Minibinder design against Archaeoglobus fulgidus AF_1993

Target, the uncharacterized protein AF_1993 or a domain of it: NYYYEANYDKELVAYDEGVFNDRVHFTSELLGPGTYRIIAGGTGIVEDIEIIDRSGNVVAKHEDTTNLLYGSSNSFVVRVNYAPPNPGEEYEATIEIYRYVEK

Starting minibinder, 93 residues: SKVRITIKIEADSPEEASRLLEEILRFALELARKLGISISSSIKIEDGTFEIEIFVEAEDPEVAREFAKKIEQLAREIADQMGVKVEITIEVE

In silico complex, binder last:
């Protein structure tokens, strides 16, 4: 958080939230090369954060991860998978994605 | 050629860990651009885990190896300057 927070501005590039009672996912638009902060939250379970390449292949999977600093030379898509804390239980799910940009 | 570099650190605080690992990320992206290779990288600072993973994809395995060596050199230099311990793993696929 510290190097990028101190030296770069953050640009919010994706945000969503909702209330659910089943497994759901959030899928971003195609994001360009850069350094990003991906924050998944809410009252449910964040099962994983997946990185998907331009061809639709999952190229990275981060289980049990809610705050990820990710940098890439290539374009990619972020997919976050959520689950209820107990079967059928209502829960909140949130996603924020920031891109670090030079000041 | 595909290479995975994993750098784990023992740091006294998430602040200290973030500074080291984020510097490595910035350097890695710059070096990859200079060498014309593709990388992606993620930093985890959760649950007592302080690590960065860097995935390298290059047509020339020698270029991928030189990239990994330079990243390792940087990580050890910063760790020495900060007085922290690092564990570095380089896996060729």
């Amino acid at each position: 958080n510290y190097y990028y927070e101190a030296n770069y501005d953050k640009e919010l590039v994706a945000y969503d939230e909702g209330v659910f009672n089943d497994r759901v996912h959030f899928t971003s638009e195609l994001l360009g090369p850069g350094t990003y902060r991906i924050i998944a939250g809410g009252t449910g379970i964040v099962e994983d954060i997946e990185i998907i390449d331009r061809s639709g292949n999952v190229v990275a999977k981060h289980e049990d991860t809610t705050n990820l600093l990710y940098g890439s030379s290539n374009s990619f898509v972020v997919r976050v998978n959520y689950a209820p804390p107990n079967p059928g239980e209502e829960y909140e799910a949130t996603i924020e994605i920031y891109r670090y940009v030079e000041k | 050629s595909k290479v995975r570099i994993t750098i784990k650190i023992e740091a006294d605080s998430p602040e200290e860990a973030s500074r080291l690992l984020e510097e490595i990320l910035r350097f890695a992206l710059e070096l990859a651009r200079k060498l014309g290779i593709s990388i992606s990288s993620s930093i985890k600072i959760e649950d007592g885990t302080f690590e960065i993973e860097i995935f390298v994809e290059a047509e020339d395995p020698e270029v991928a190896r030189e990239f990994a060596k330079k990243i390792e050199q940087l990580a050890r230099e910063i760790a020495d300057q900060m007085g922290v311990k690092v564990e570095i793993t380089i896996e060729v696929e």

The site had two parts. Binder strand 2 paired with the target segment from L69 to S73 through backbone hydrogen bonds made by binder I39, S41 and I43. Binder helix 1 lay against that segment and the target's N-terminal tyrosines, Y2, Y3 and Y4.

All structures and binding outcomes here were computed, and none was measured. Each mutant was built on, and compared with, the best design so far, called the incumbent.

According to the prediction, E22->T/R26->W/K44->L bound worse than the starting design, which remained the incumbent. On helix 1, E22 had formed a salt bridge with target R37 and hydrogen-bonded to the backbone of target Y3 and Y4, whereas the short, neutral threonine only grazed target L69. W26 exchanged the arginine's hold on target Y3 for packing against target Y8, T35 and Y100, and position 44 on strand 2 stayed peripheral. Losing the polar contacts may have caused the decline, but no replacement was tested separately.

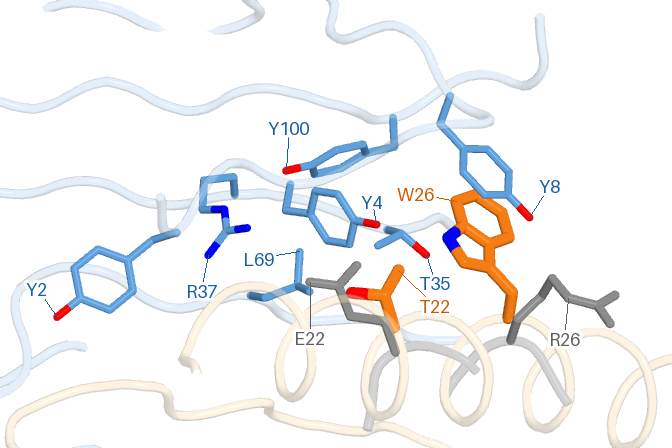
E22->T/R26->W near target Y4, Y8, T35, R37, L69 and Y100, with old side chains gray, new ones orange and target residues blue. Throughout, dashed lines are the polar contacts of just the one model drawn; only those that persist from model to model count as bonds in the text.

The predicted effect of S38->F was a large reduction in target engagement, and the mutant was discarded. The strand 2 serine had only brushed target S73 and N74, while phenylalanine rested against target V59 and N74. Elsewhere, binder E22 lost its salt bridge to target R37. That may have contributed, though the local contacts did not explain so large a loss.

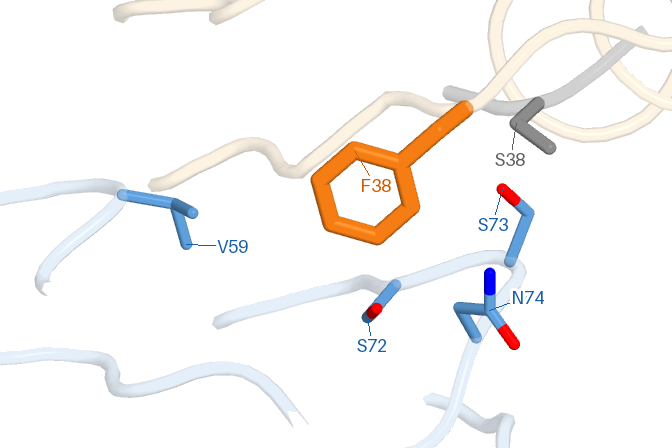
S38->F beside target V59, S72, S73 and N74.

With S18->F/S41->Y/F55->W applied, modelled binding rose sharply, and this mutant became the incumbent. On helix 1, S18 had touched target Y2, whereas F18 nestled against target Y3, Y4 and N7. On strand 2, Y41 kept the backbone pairing with target G71, adding a hydrogen bond to target T35 and packing against target T35, G71 and S72. W55 on strand 3 just reached target H62, where phenylalanine had made no lasting contact. The binder also shifted, and its E22 now hydrogen-bonded to target Y8 instead of the backbone of target Y3 and Y4. The rings at 18 and 41 plausibly covered surface that serines could not, but the gain belonged to the set.

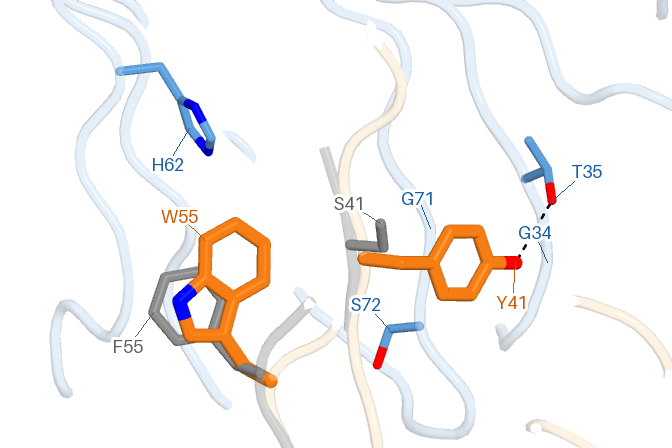
S41->Y/F55->W with target G34, T35, H62, G71 and S72.

The F18->S/I43->W mutant was dropped, with far worse predicted binding. Serine at 18 still touched target Y3 but gave up target Y4 and N7. W43 on strand 2 preserved the isoleucine's contacts with target Y4 and L69 and also reached target Y3. Removing the F18 ring was a likely cause, although the bulk of tryptophan could also have hurt.

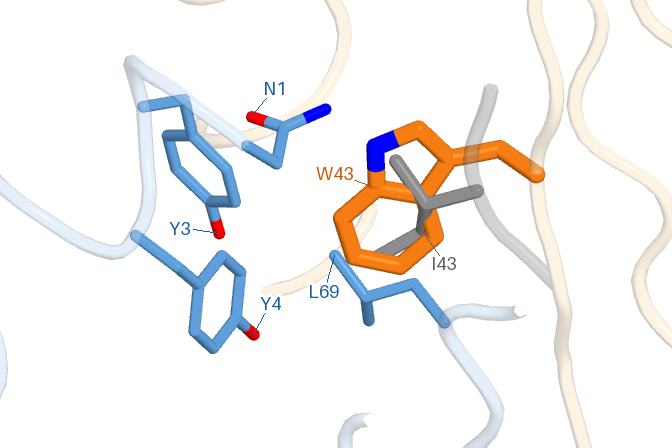
I43->W among target N1, Y3, Y4 and L69.

E10->T/S42->R/R65->E was predicted to benefit binding, and all three replacements were carried forward. S42 on strand 2 had made only glancing contacts. Arginine formed a salt bridge with target D64, hydrogen-bonded to target H62 and lay against target L68, a good match for its charged tip and long aliphatic stem. Positions 10 on strand 1 and 65 on helix 2 had no persistent target contact before or after, so R42 was the probable contributor, though it was never isolated.

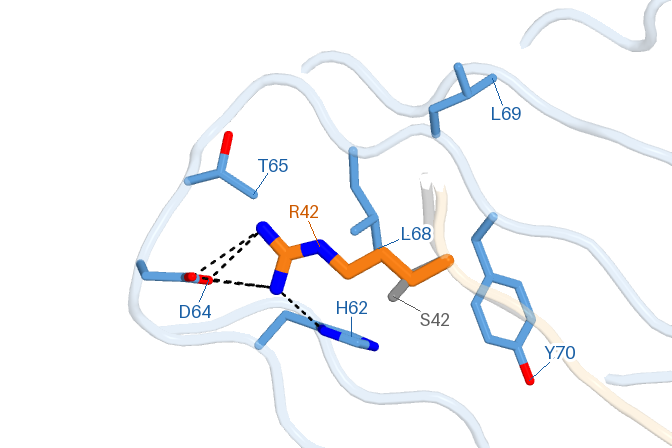
S42->R with target H62, D64, T65 and L68.

For S38->F/S40->R, the computed consequence for complex formation was negligible, and the incumbent stayed. On strand 2, S40 had rested against target Y70 and S72, while arginine lay across target V59 and Y70 and hydrogen-bonded to the latter. F38 traded the hydrogen bond that serine now made to target N74 for packing on the same residue, and binder K44 lost a salt bridge with target D64. Gains and losses may have cancelled.

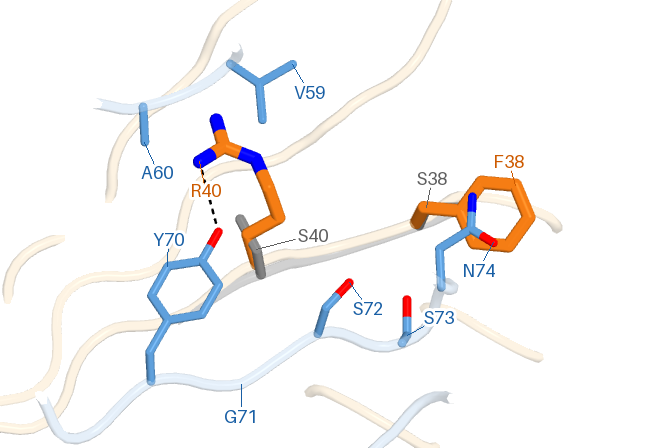
S38->F/S40->R beside target V59, Y70, S72 and N74.

By prediction, S38->F/S40->R/K70->R bound about as well as the incumbent and was not kept. R40 again engaged target V59 and Y70, and F38 leaned on target S73 and N74 in place of the serine's hydrogen bond. Binder position 70, on helix 2, had no stable target contact as lysine or arginine.

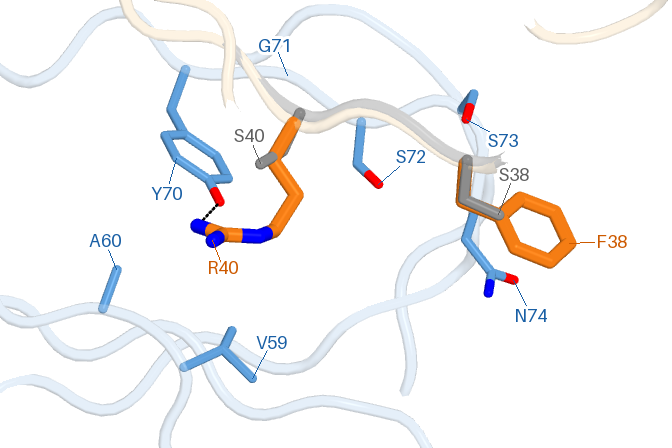
S38->F/S40->R with target V59, Y70, S73 and N74.

Modelled engagement with T6->V/S40->R was comparable to the incumbent's, so neither replacement was retained. Position 6 on strand 1 stayed outside the interface, and R40 repeated its contacts with target V59 and Y70.

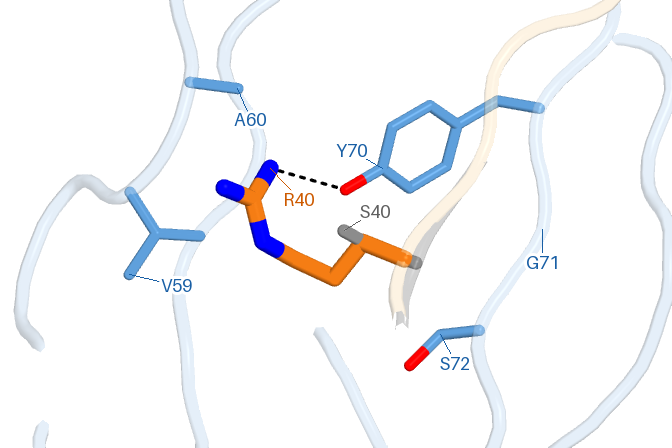
S40->R near target V59, A60, Y70 and S72.

When S40->R/I71->L was applied, predicted binding stayed flat and the incumbent held. R40 behaved as before, and binder position 71 on helix 2 did not engage the target with either side chain. Binder F18 picked up target Y8, to no evident benefit.

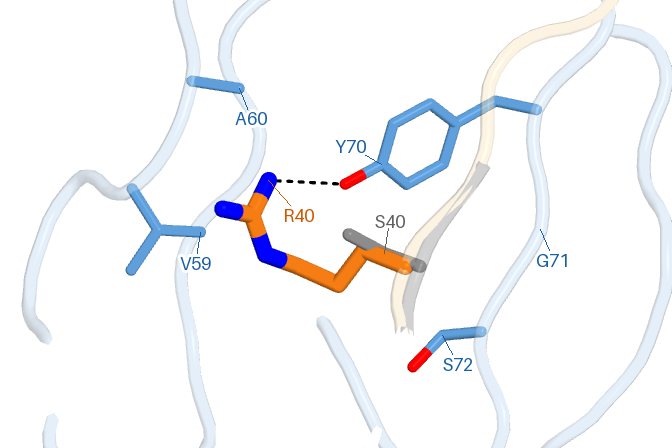
S40->R alongside target V59, Y70, G71 and S72.

S40->R alone brought no appreciable gain or loss in computed binding and was set aside. Reaching target V59 and hydrogen-bonding to target Y70 was apparently worth about as much as the serine's packing, perhaps because ordering a flexible arginine has its own cost.

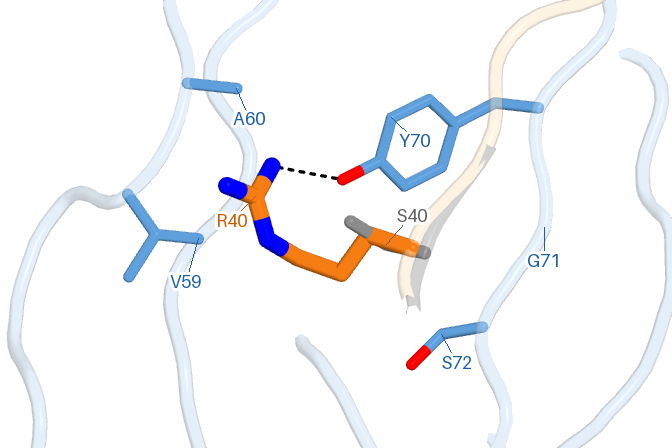
S40->R with target V59, A60 and Y70.

S38->F/S40->R/I71->L was predicted to be slightly beneficial and became the incumbent. F38 again swapped a hydrogen bond for packing at target N74, R40 engaged target V59 and Y70, and L71 stayed off the interface. These contacts resembled those of the neutral mutants and did not explain the small edge. The heavy penalty for F38 in the starting design evidently depended on context.

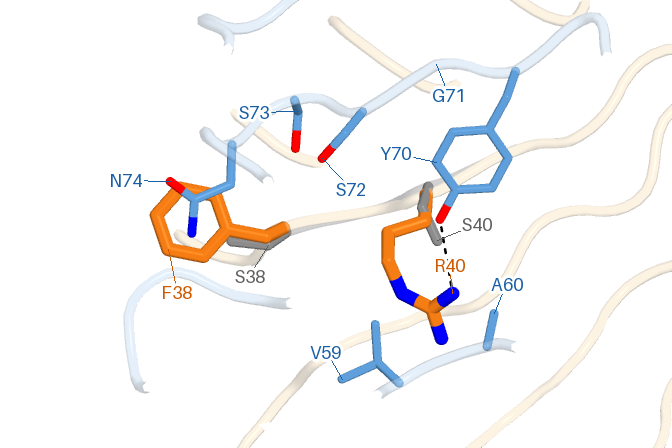
S38->F/S40->R next to target V59, Y70, S72 and N74.

T6->V/T49->R/K70->R made no real difference to modelled complex formation and was not adopted. These binder positions, on strand 1, strand 3 and helix 2, had no lasting target contact before or after. Elsewhere, binder F38 reached target S73 and the backbone of binder I45 hydrogen-bonded to target N1.

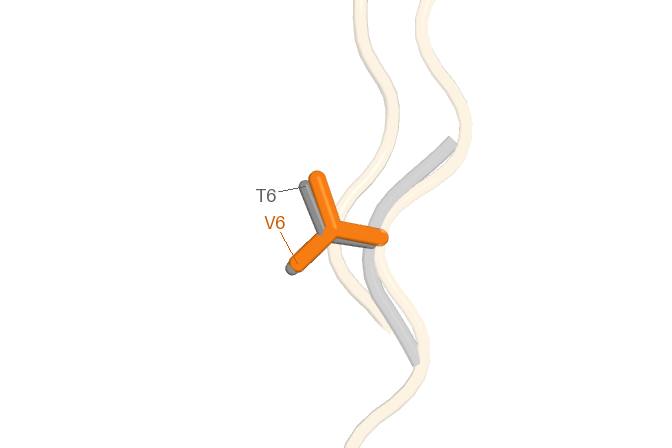
T6->V, with no target residue near enough to be drawn.

The prediction had F50->L binding worse than the incumbent, and it was rejected. F50 on strand 3 had rested against target Y3, a contact the smaller leucine did not maintain. Binder F18 also lost target N7, and binder I39 and Y41 lost hydrogen bonds to target S72 and G34, respectively. Although binder E15 gained contact with target Y3, the spread of losses suggested that the ring helped seat the whole binder.

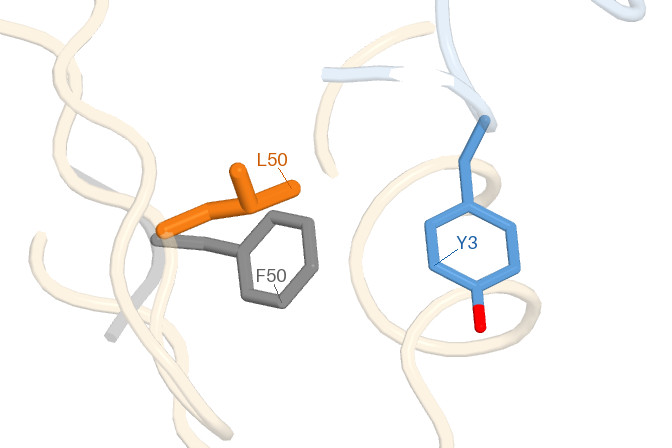
F50->L beside target Y3.

F18->M reduced predicted engagement and was not kept. Of the ring's partners, target Y3, Y4 and N7, methionine retained only Y4. Binder I45 also lost target Y3 and binder Y41 its hydrogen bond to the target G34 backbone, while binder R40 gained one to the target V59 backbone. A flexible hydrophobic chain seemed a poor substitute for a flat ring among these tyrosines.

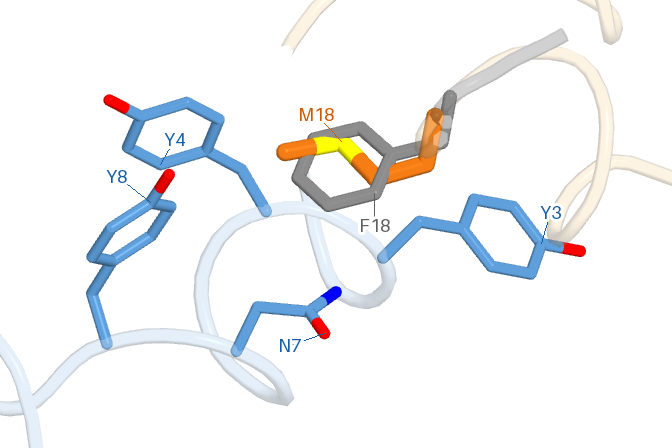
F18->M among target Y3, Y4, N7 and Y8.

The best design carried S18->F/S41->Y/F55->W, E10->T/S42->R/R65->E and S38->F/S40->R/I71->L. It was predicted to bind far better than the start, with a confidently modelled interface.

Final sequence: SKVRITIKITADSPEEAFRLLEEILRFALELARKLGIFIRYRIKIEDGTFEIEIWVEAEDPEVAEEFAKKLEQLAREIADQMGVKVEITIEVE

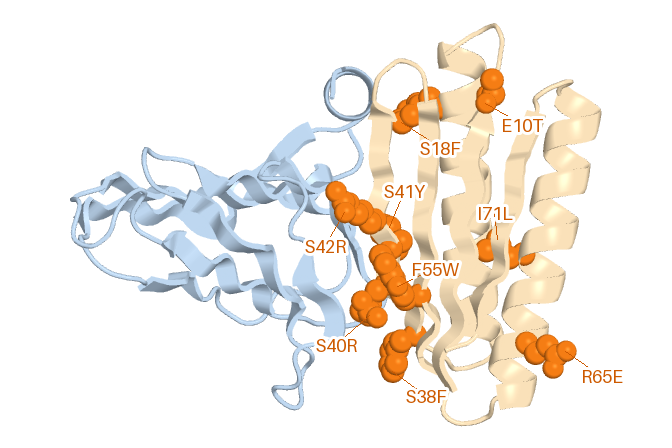
The whole final complex, with the target pale blue, the binder pale orange and side chains that differ from the start as orange spheres.

The predictions favored a binder that paired its backbone at 39, 41 and 43 with target S73, G71 and L69, and surrounded target Y3 and Y4 with nonpolar side chains at 14, 18, 43, 45 and 50. Phenylalanine at binder 18 and 50 had the most direct support, each from a single replacement. Tyrosine at 41, facing target G34 and T35, and arginine at 42, facing target H62 and D64, were favored within combinations. Binder R19 and E22 supplied hydrogen bonds to target N7 and Y8.

The predictions argued against giving up the rings at binder 18 or 50 and, less cleanly, against tryptophan at 43 or the E22->T/R26->W/K44->L set. Phenylalanine at 38 was safe only in some backgrounds, while arginine at 40 and replacements away from the interface offered little by themselves.